The target is the phosphocarrier protein HPr from Silvimonas.

Target sequence: MHSETFVFTDEAGLHTRPAASLVQLARTLKAEILLQRAGKSAPATNLIKLMGLGIVQGDEVTILAEGEDAADAVRQVRELFGVTHG

Starting binder sequence: NDKEREALKLVKEIARLLKEDVLEFEDKDVKKQMVDILDQVIKVEEKDLEDLIDKLEKRIDDFKDKEAKIALKLIVKAYREVMNN

The two are predicted to dock like this:
């Protein structure tokens, strides 16, 4: 099991495009991936449940991955939500 | 027109992702309605996209199922995010 907690920085929160990108990525990975926020969790492969987390700017979000290549899965998901230079 | 074509691609992509999610719905009537709606979105032509989005937006409050509402809102927001940029 691998995990990473970070502060979500996108002004619009986890909106449609980044959520879709996460789902597409997660569905290609072997590890099982969850996002967690405020005691709620959602599989990274389910767009509806991800949007139900209600992630907004400033929220602490945890990436949890289990299974084969879990550390690499956390890294790839984290890179989707890394620092954005505009 | 470039924006409408881009919105069409994104909306269809979102709809395809949502079809996998709605398969997990336990309420068979809601699942059937959502599959029908998502199939309409996947098949929509560019010229009809805006009208379809407007119809879906008006139908959101017809659903009591929270996840169905989220799915419809995602489709509407995908369209509007593209068109407003």
């Amino acid at each position: 099991m691998h995990s990473e907690t970070f502060v979500f920085t996108d002004e619009a929160g986890l909106h449609t495009r980044p959520a879709a990108s996460l789902v597409q990525l997660a569905r290609t990975l072997k590890a099982e991936i969850l996002l967690q926020r405020a005691g709620k969790s959602a599989p990274a492969t389910n767009l509806i449940k991800l949007m139900g987390l209600g992630i907004v700017q400033g929220d602490e979000v945890t990436i949890l991955a289990e299974g084969e290549d879990a550390a690499d899965a956390v890294r790839q998901v984290r890179e989707l939500f890394g620092v954005t230079h505009g | 027109n470039d924006k409408e074509r881009e919105a069409l691609k994104l909306v269809k992509e979102i709809a395809r992702l949502l079809k996998e999610d709605v398969l997990e719905f336990e309420d068979k009537d809601v699942k059937k309605q959502m599959v029908d709606i998502l199939d309409q979105v996947i098949k929509v032509e560019e010229k009809d996209l805006e009208d379809l989005i407007d119809k879906l937006e008006k139908r959101i409050d017809d659903f009591k199922d929270k996840e169905a509402k989220i799915a419809l809102k995602l489709i509407v927001k995908a369209y509007r995010e593209v068109m407003n940029n």

All structures and changes in binding described here are computed predictions, and none was measured in the lab.

## Alanine 71 to leucine

A71L: no predicted change in binding. On the binder's helix 4, either side chain rests against target I48. Nearby, binder E24 replaces E67 as the salt-bridge partner of target K49, while binder L74 reaches target I48 and binder E81 hydrogen-bonds to target T16. There seems to be room for a larger hydrophobic residue but no reward for it, and the starting design remains the current lead.

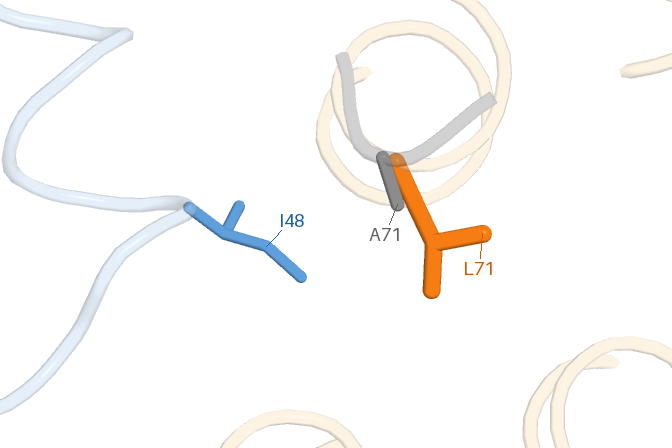
A71L beside target I48, with the old side chain in gray, the new one in orange and target residues in blue. Throughout, dashed lines are the polar contacts of just the one model drawn; the text follows the consensus of the predictions, so the two can differ.

## Leucine 10 to serine

According to the prediction, L10S makes the binder no better or worse at holding the target. The leucine, on helix 1, lies against target R17. Serine makes no lasting contact, and the salt bridge from binder E6 to that arginine also goes. Neither interaction appears to contribute much, and the substitution is not kept.

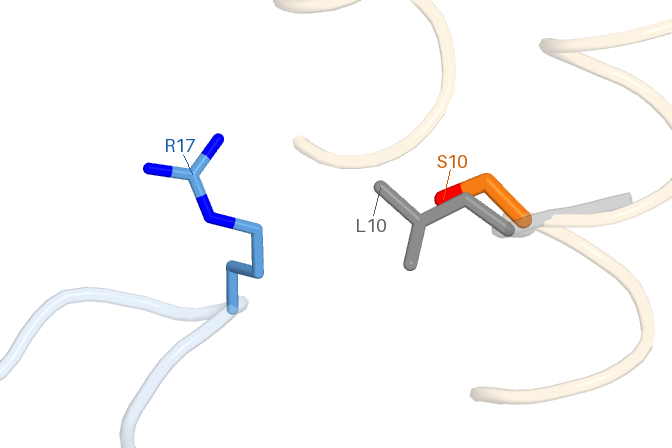
L10S and target R17.

## Isoleucine 14 to arginine

Versus the current lead, I14R is predicted to bind far worse. This helix 1 isoleucine spans target T16 and L47, whereas arginine touches only T16. Binder L17 also loses target L47, and binder E6 and L10 let go of target R17. A charged group is probably a poor neighbor for the target's leucine, and the disturbance spreads along the helix.

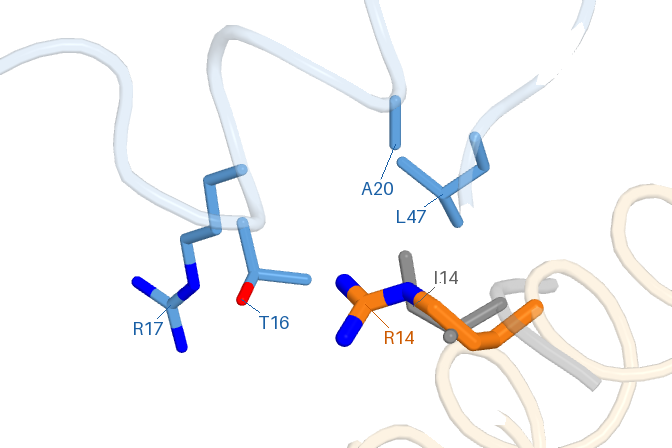
I14R with target T16, R17, A20 and L47.

## Leucine 17 to phenylalanine

L17F gives a worse binder in the model. Binder L17, on helix 1, sits against target A20, Q24 and L47, with a backbone hydrogen bond to target R27. The ring keeps those neighbors and adds target V23, but that hydrogen bond disappears, as does the one from binder E13 to target Q24. Binder D21 also slips off target L47. The extra bulk seems to come at the expense of the surrounding fit.

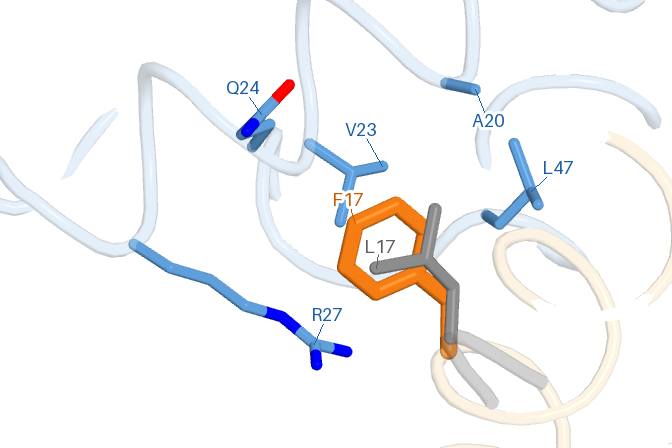
L17F among target A20, V23, Q24, R27 and L47.

## Leucine 74 to lysine

The prediction is that L74K makes the binder much worse at holding the target. From helix 4, the leucine meets target L47 and M51; lysine retains only M51. Binder I14 loses target L47 too, and binder L10 leaves target R17. A new salt bridge between binder E20 and target R27 does not make up for this. The likely problem is a charge introduced into a hydrophobic cluster.

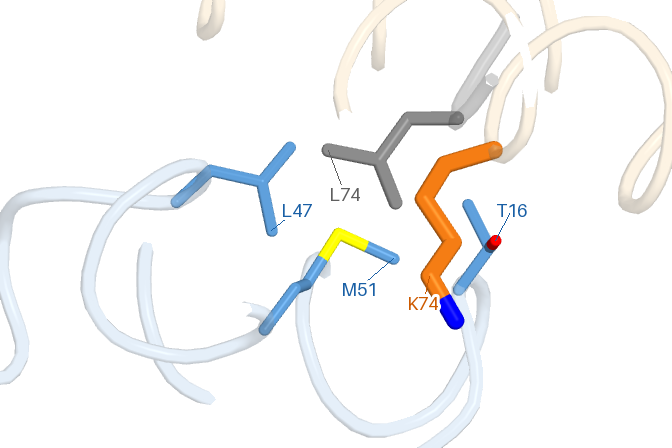
L74K with target T16, L47 and M51.

## Aspartate 21 to leucine

Compared with the current lead, D21L is expected to bind worse. This helix 1 aspartate forms a salt bridge with target R27 and hydrogen-bonds to the backbone of target L47 and I48. Leucine still touches target N46, L47 and I48 but can make none of those polar bonds. Binder L17 also loses its backbone hydrogen bond to target R27, although binder E81 gains hydrogen bonds to target T16. I infer that this site needs the carboxylate, since filling the space is not enough.

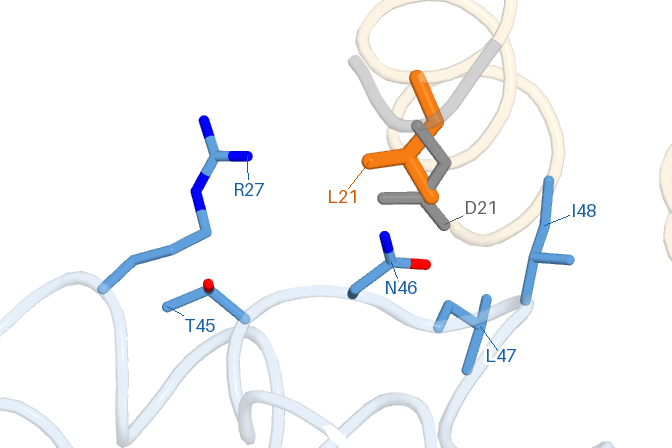
D21L with target R27, T45, N46, L47 and I48.

## Glutamate 6 to aspartate

E6D: no change in computed binding. Early in helix 1, the glutamate forms a salt bridge with target R17. The shorter aspartate keeps the charge but has no stable partner on the target. As with L10S, this bridge looks dispensable, perhaps because water competes well for peripheral charges. The current lead stands.

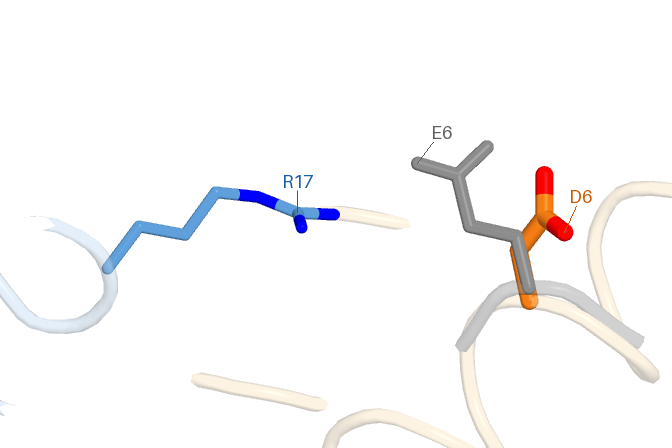
E6D and target R17.

## Leucine 17 to tryptophan

According to the model, L17W leaves the binder far worse at holding the target. Tryptophan touches target A20, V23, Q24 and R27, but gives up the leucine's contact with target L47 and its backbone hydrogen bond. Binder E13 loses target Q24 and binder I14 loses target T16, while binder E20 shifts into a salt bridge with target R27. The penalty grows from phenylalanine to tryptophan, which suggests a site with limited room.

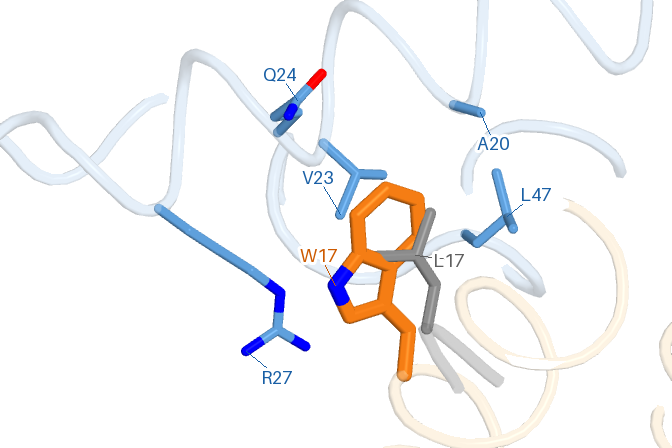
L17W among target A20, V23, Q24, R27 and L47.

## Leucine 10 to phenylalanine

Versus the current lead, L10F is predicted to bind better. The ring keeps the leucine's contact with target R17 and extends to target T16, which also gains a hydrogen bond from binder E81. That bond appeared with A71L and D21L without an overall gain, so the ring's broader coverage is the likelier explanation. Serine's neutrality fits if leucine was making little use of this surface. This mutant becomes the current lead.

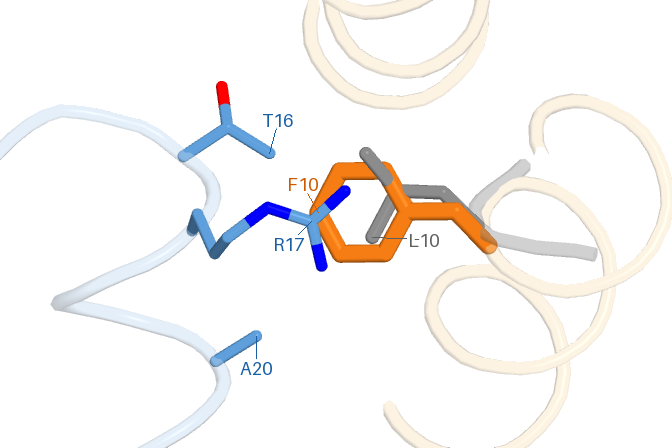
L10F with target T16, R17 and A20.

## Glutamate 45 to serine

E45S, made on the L10F background, brings no predicted change in binding. The position lies in a binder loop, and neither side chain has a persistent contact with the target. Removing this charge seems immaterial, and it is not carried forward.

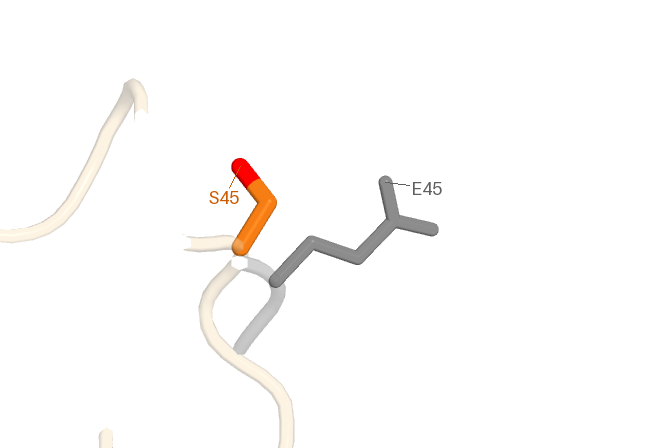
E45S, with no target residue close enough to be drawn.

## Alanine 71 to lysine

By the prediction, A71K makes the binder much worse at holding the target. Lysine still touches target I48, as alanine does, but binder L17 and L18 both lose target L47. Binder E20 again forms a salt bridge with target R27. Since leucine is tolerated here, charge is a more plausible culprit than size alone: an amino group beside the hydrophobic center may unsettle helix 1 as well.

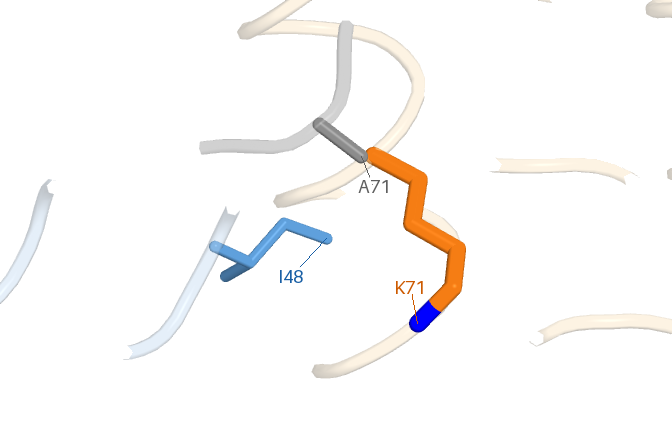
A71K beside target I48.

## Glutamate 6 to arginine

Against the current lead, E6R is expected to bind about equally well. The salt bridge to target R17 is lost, and the new arginine finds no regular partner. That even charge reversal is tolerated reinforces the view that this position matters little. The glutamate stays.

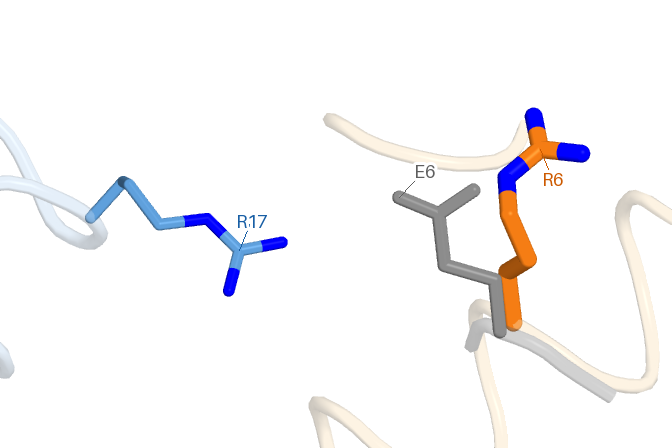
E6R and target R17.

## Isoleucine 14 to tyrosine

I14Y: a worse binder, as modelled. Tyrosine preserves the contacts with target T16 and L47, adds target A20 and hydrogen-bonds to the T16 backbone. Binder K77 also reaches target T16. However, binder L74 loses target L47, and binder E24 loses its hydrogen bond to target N46. The ring probably crowds its neighbors, though it costs less than arginine, perhaps because it still covers L47.

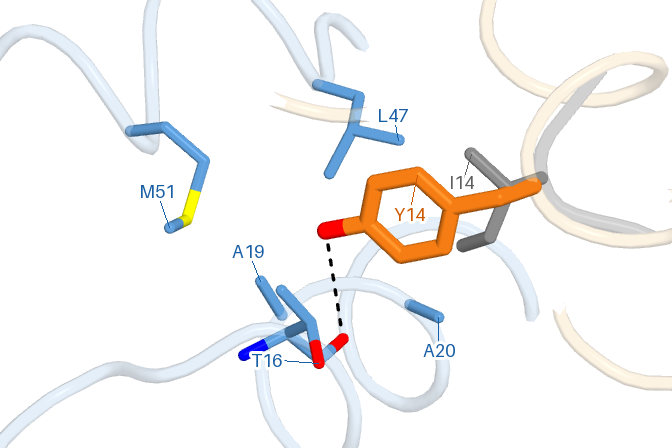
I14Y with target T16, A19, A20, L47 and M51.

## Glutamine 40 to arginine

The model finds that Q40R makes the binder neither better nor worse at holding the target. This residue is on the binder's helix 2, and neither version engages the target consistently. The added charge has no evident effect, so the current lead is unchanged.

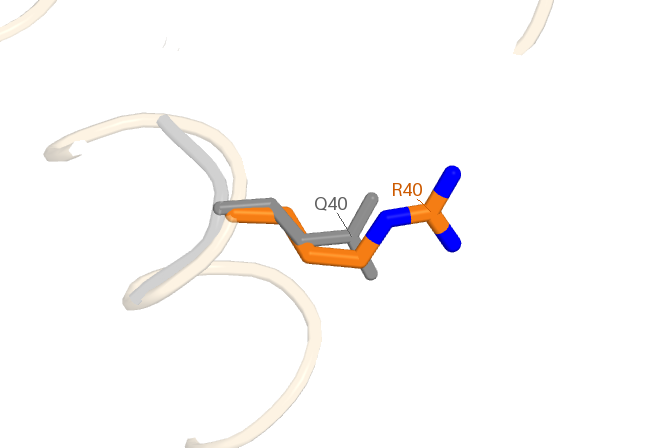
Q40R, with no target residue near enough to show.

## Leucine 74 to isoleucine

Versus the current lead, L74I binds better in the prediction. Isoleucine meets the same target residues, L47 and M51, so the contacts do not explain the gain. Its branching may fit the surface more closely while keeping the hydrophobic character that lysine lacks. The current lead is now L10F+L74I.

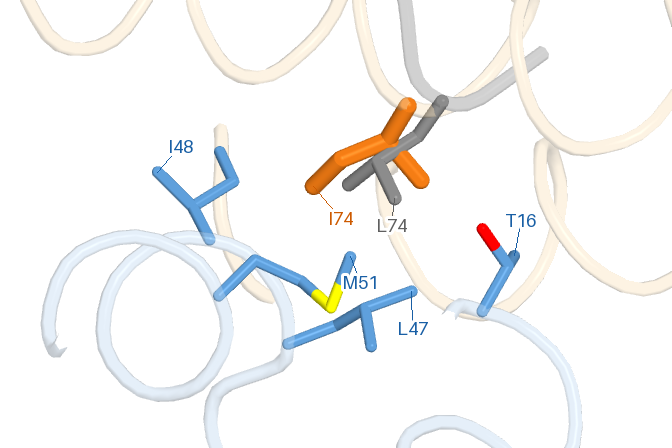
L74I with target T16, L47, I48 and M51.

## Isoleucine 70 to phenylalanine

I70F: no predicted change in binding. On helix 4, isoleucine touches target I48, and the ring extends that to target M51 and G52. Binder K77 also reaches target M51. In exchange, binder I74 loses target L47 and binder E67 loses its salt bridge to target K49. Gains and losses may simply cancel, and the isoleucine is retained.

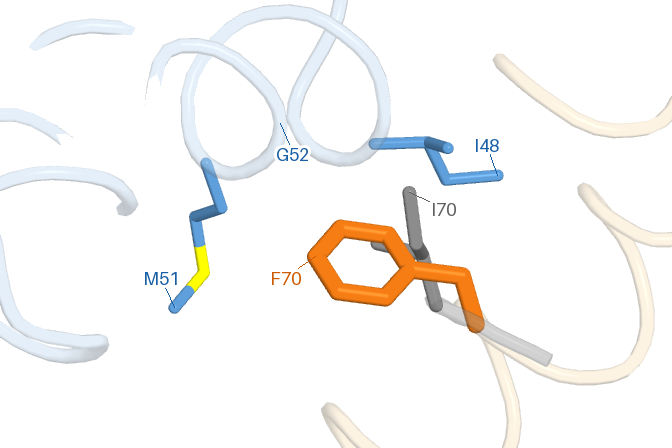
I70F with target I48, M51 and G52.

## Isoleucine 53 to valine

According to the prediction, I53V leaves the binder's hold on the target about the same. Neither side chain, on helix 3, makes sustained contact with the target. Binder E81 picks up a contact with target H15, without evident benefit, and the substitution is not adopted.

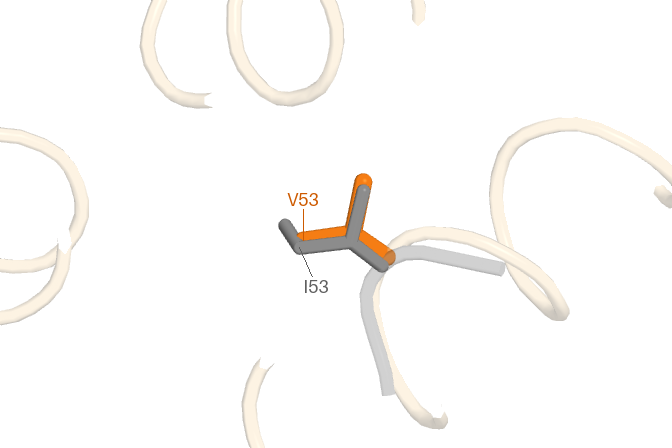
I53V, with no target residue within drawing range.

## Leucine 18 to tyrosine

Relative to the current lead, L18Y is predicted to bind far worse. This helix 1 leucine nestles against both target L47 and I48. With tyrosine the model cannot place the binder reliably, so there are no new contacts to interpret. A large ring with a polar tip may simply not fit at the center of the interface.

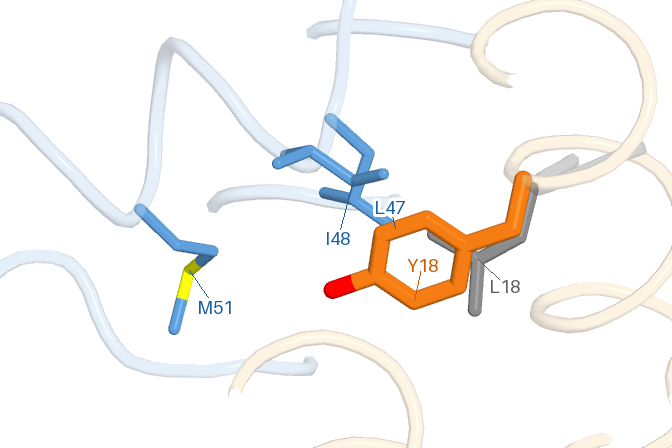
L18Y with target L47, I48 and M51.

## What the target wants

The best design overall is L10F+L74I, which is predicted to bind better than the starting design and has a confidently modelled interface.

Final binder sequence: NDKEREALKFVKEIARLLKEDVLEFEDKDVKKQMVDILDQVIKVEEKDLEDLIDKLEKRIDDFKDKEAKIALKIIVKAYREVMNN

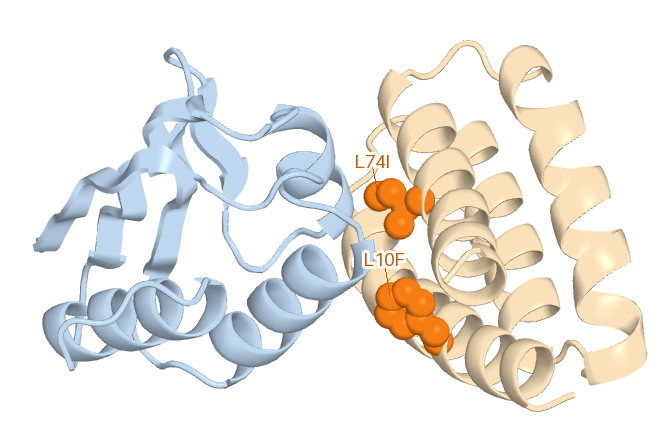
The final complex, with the target in pale blue, the binder in pale orange and the side chains that differ from the start as orange spheres.

The predictions favor a close aliphatic fit around target L47, I48 and M51, supplied by binder helices 1 and 4. That means isoleucine at binder position 14, leucine at 17 and 18, and isoleucine in preference to leucine at 74. Position 71 accepts alanine or leucine, and position 70 isoleucine or phenylalanine. Beside this cluster, binder D21 is worth keeping for its carboxylate, which engages target R27 and the backbone of L47 and I48. At position 10, phenylalanine is favored, lying across target T16 and R17.

The substitutions to avoid are positive charges at binder positions 14, 71 and 74, and aromatic rings at 14, 17 and 18, where even added contacts can accompany weaker predicted binding. The salt bridge from binder E6 to target R17 appears optional, and the changes tried at binder positions 40, 45 and 53, away from the interface, make no appreciable difference in the model.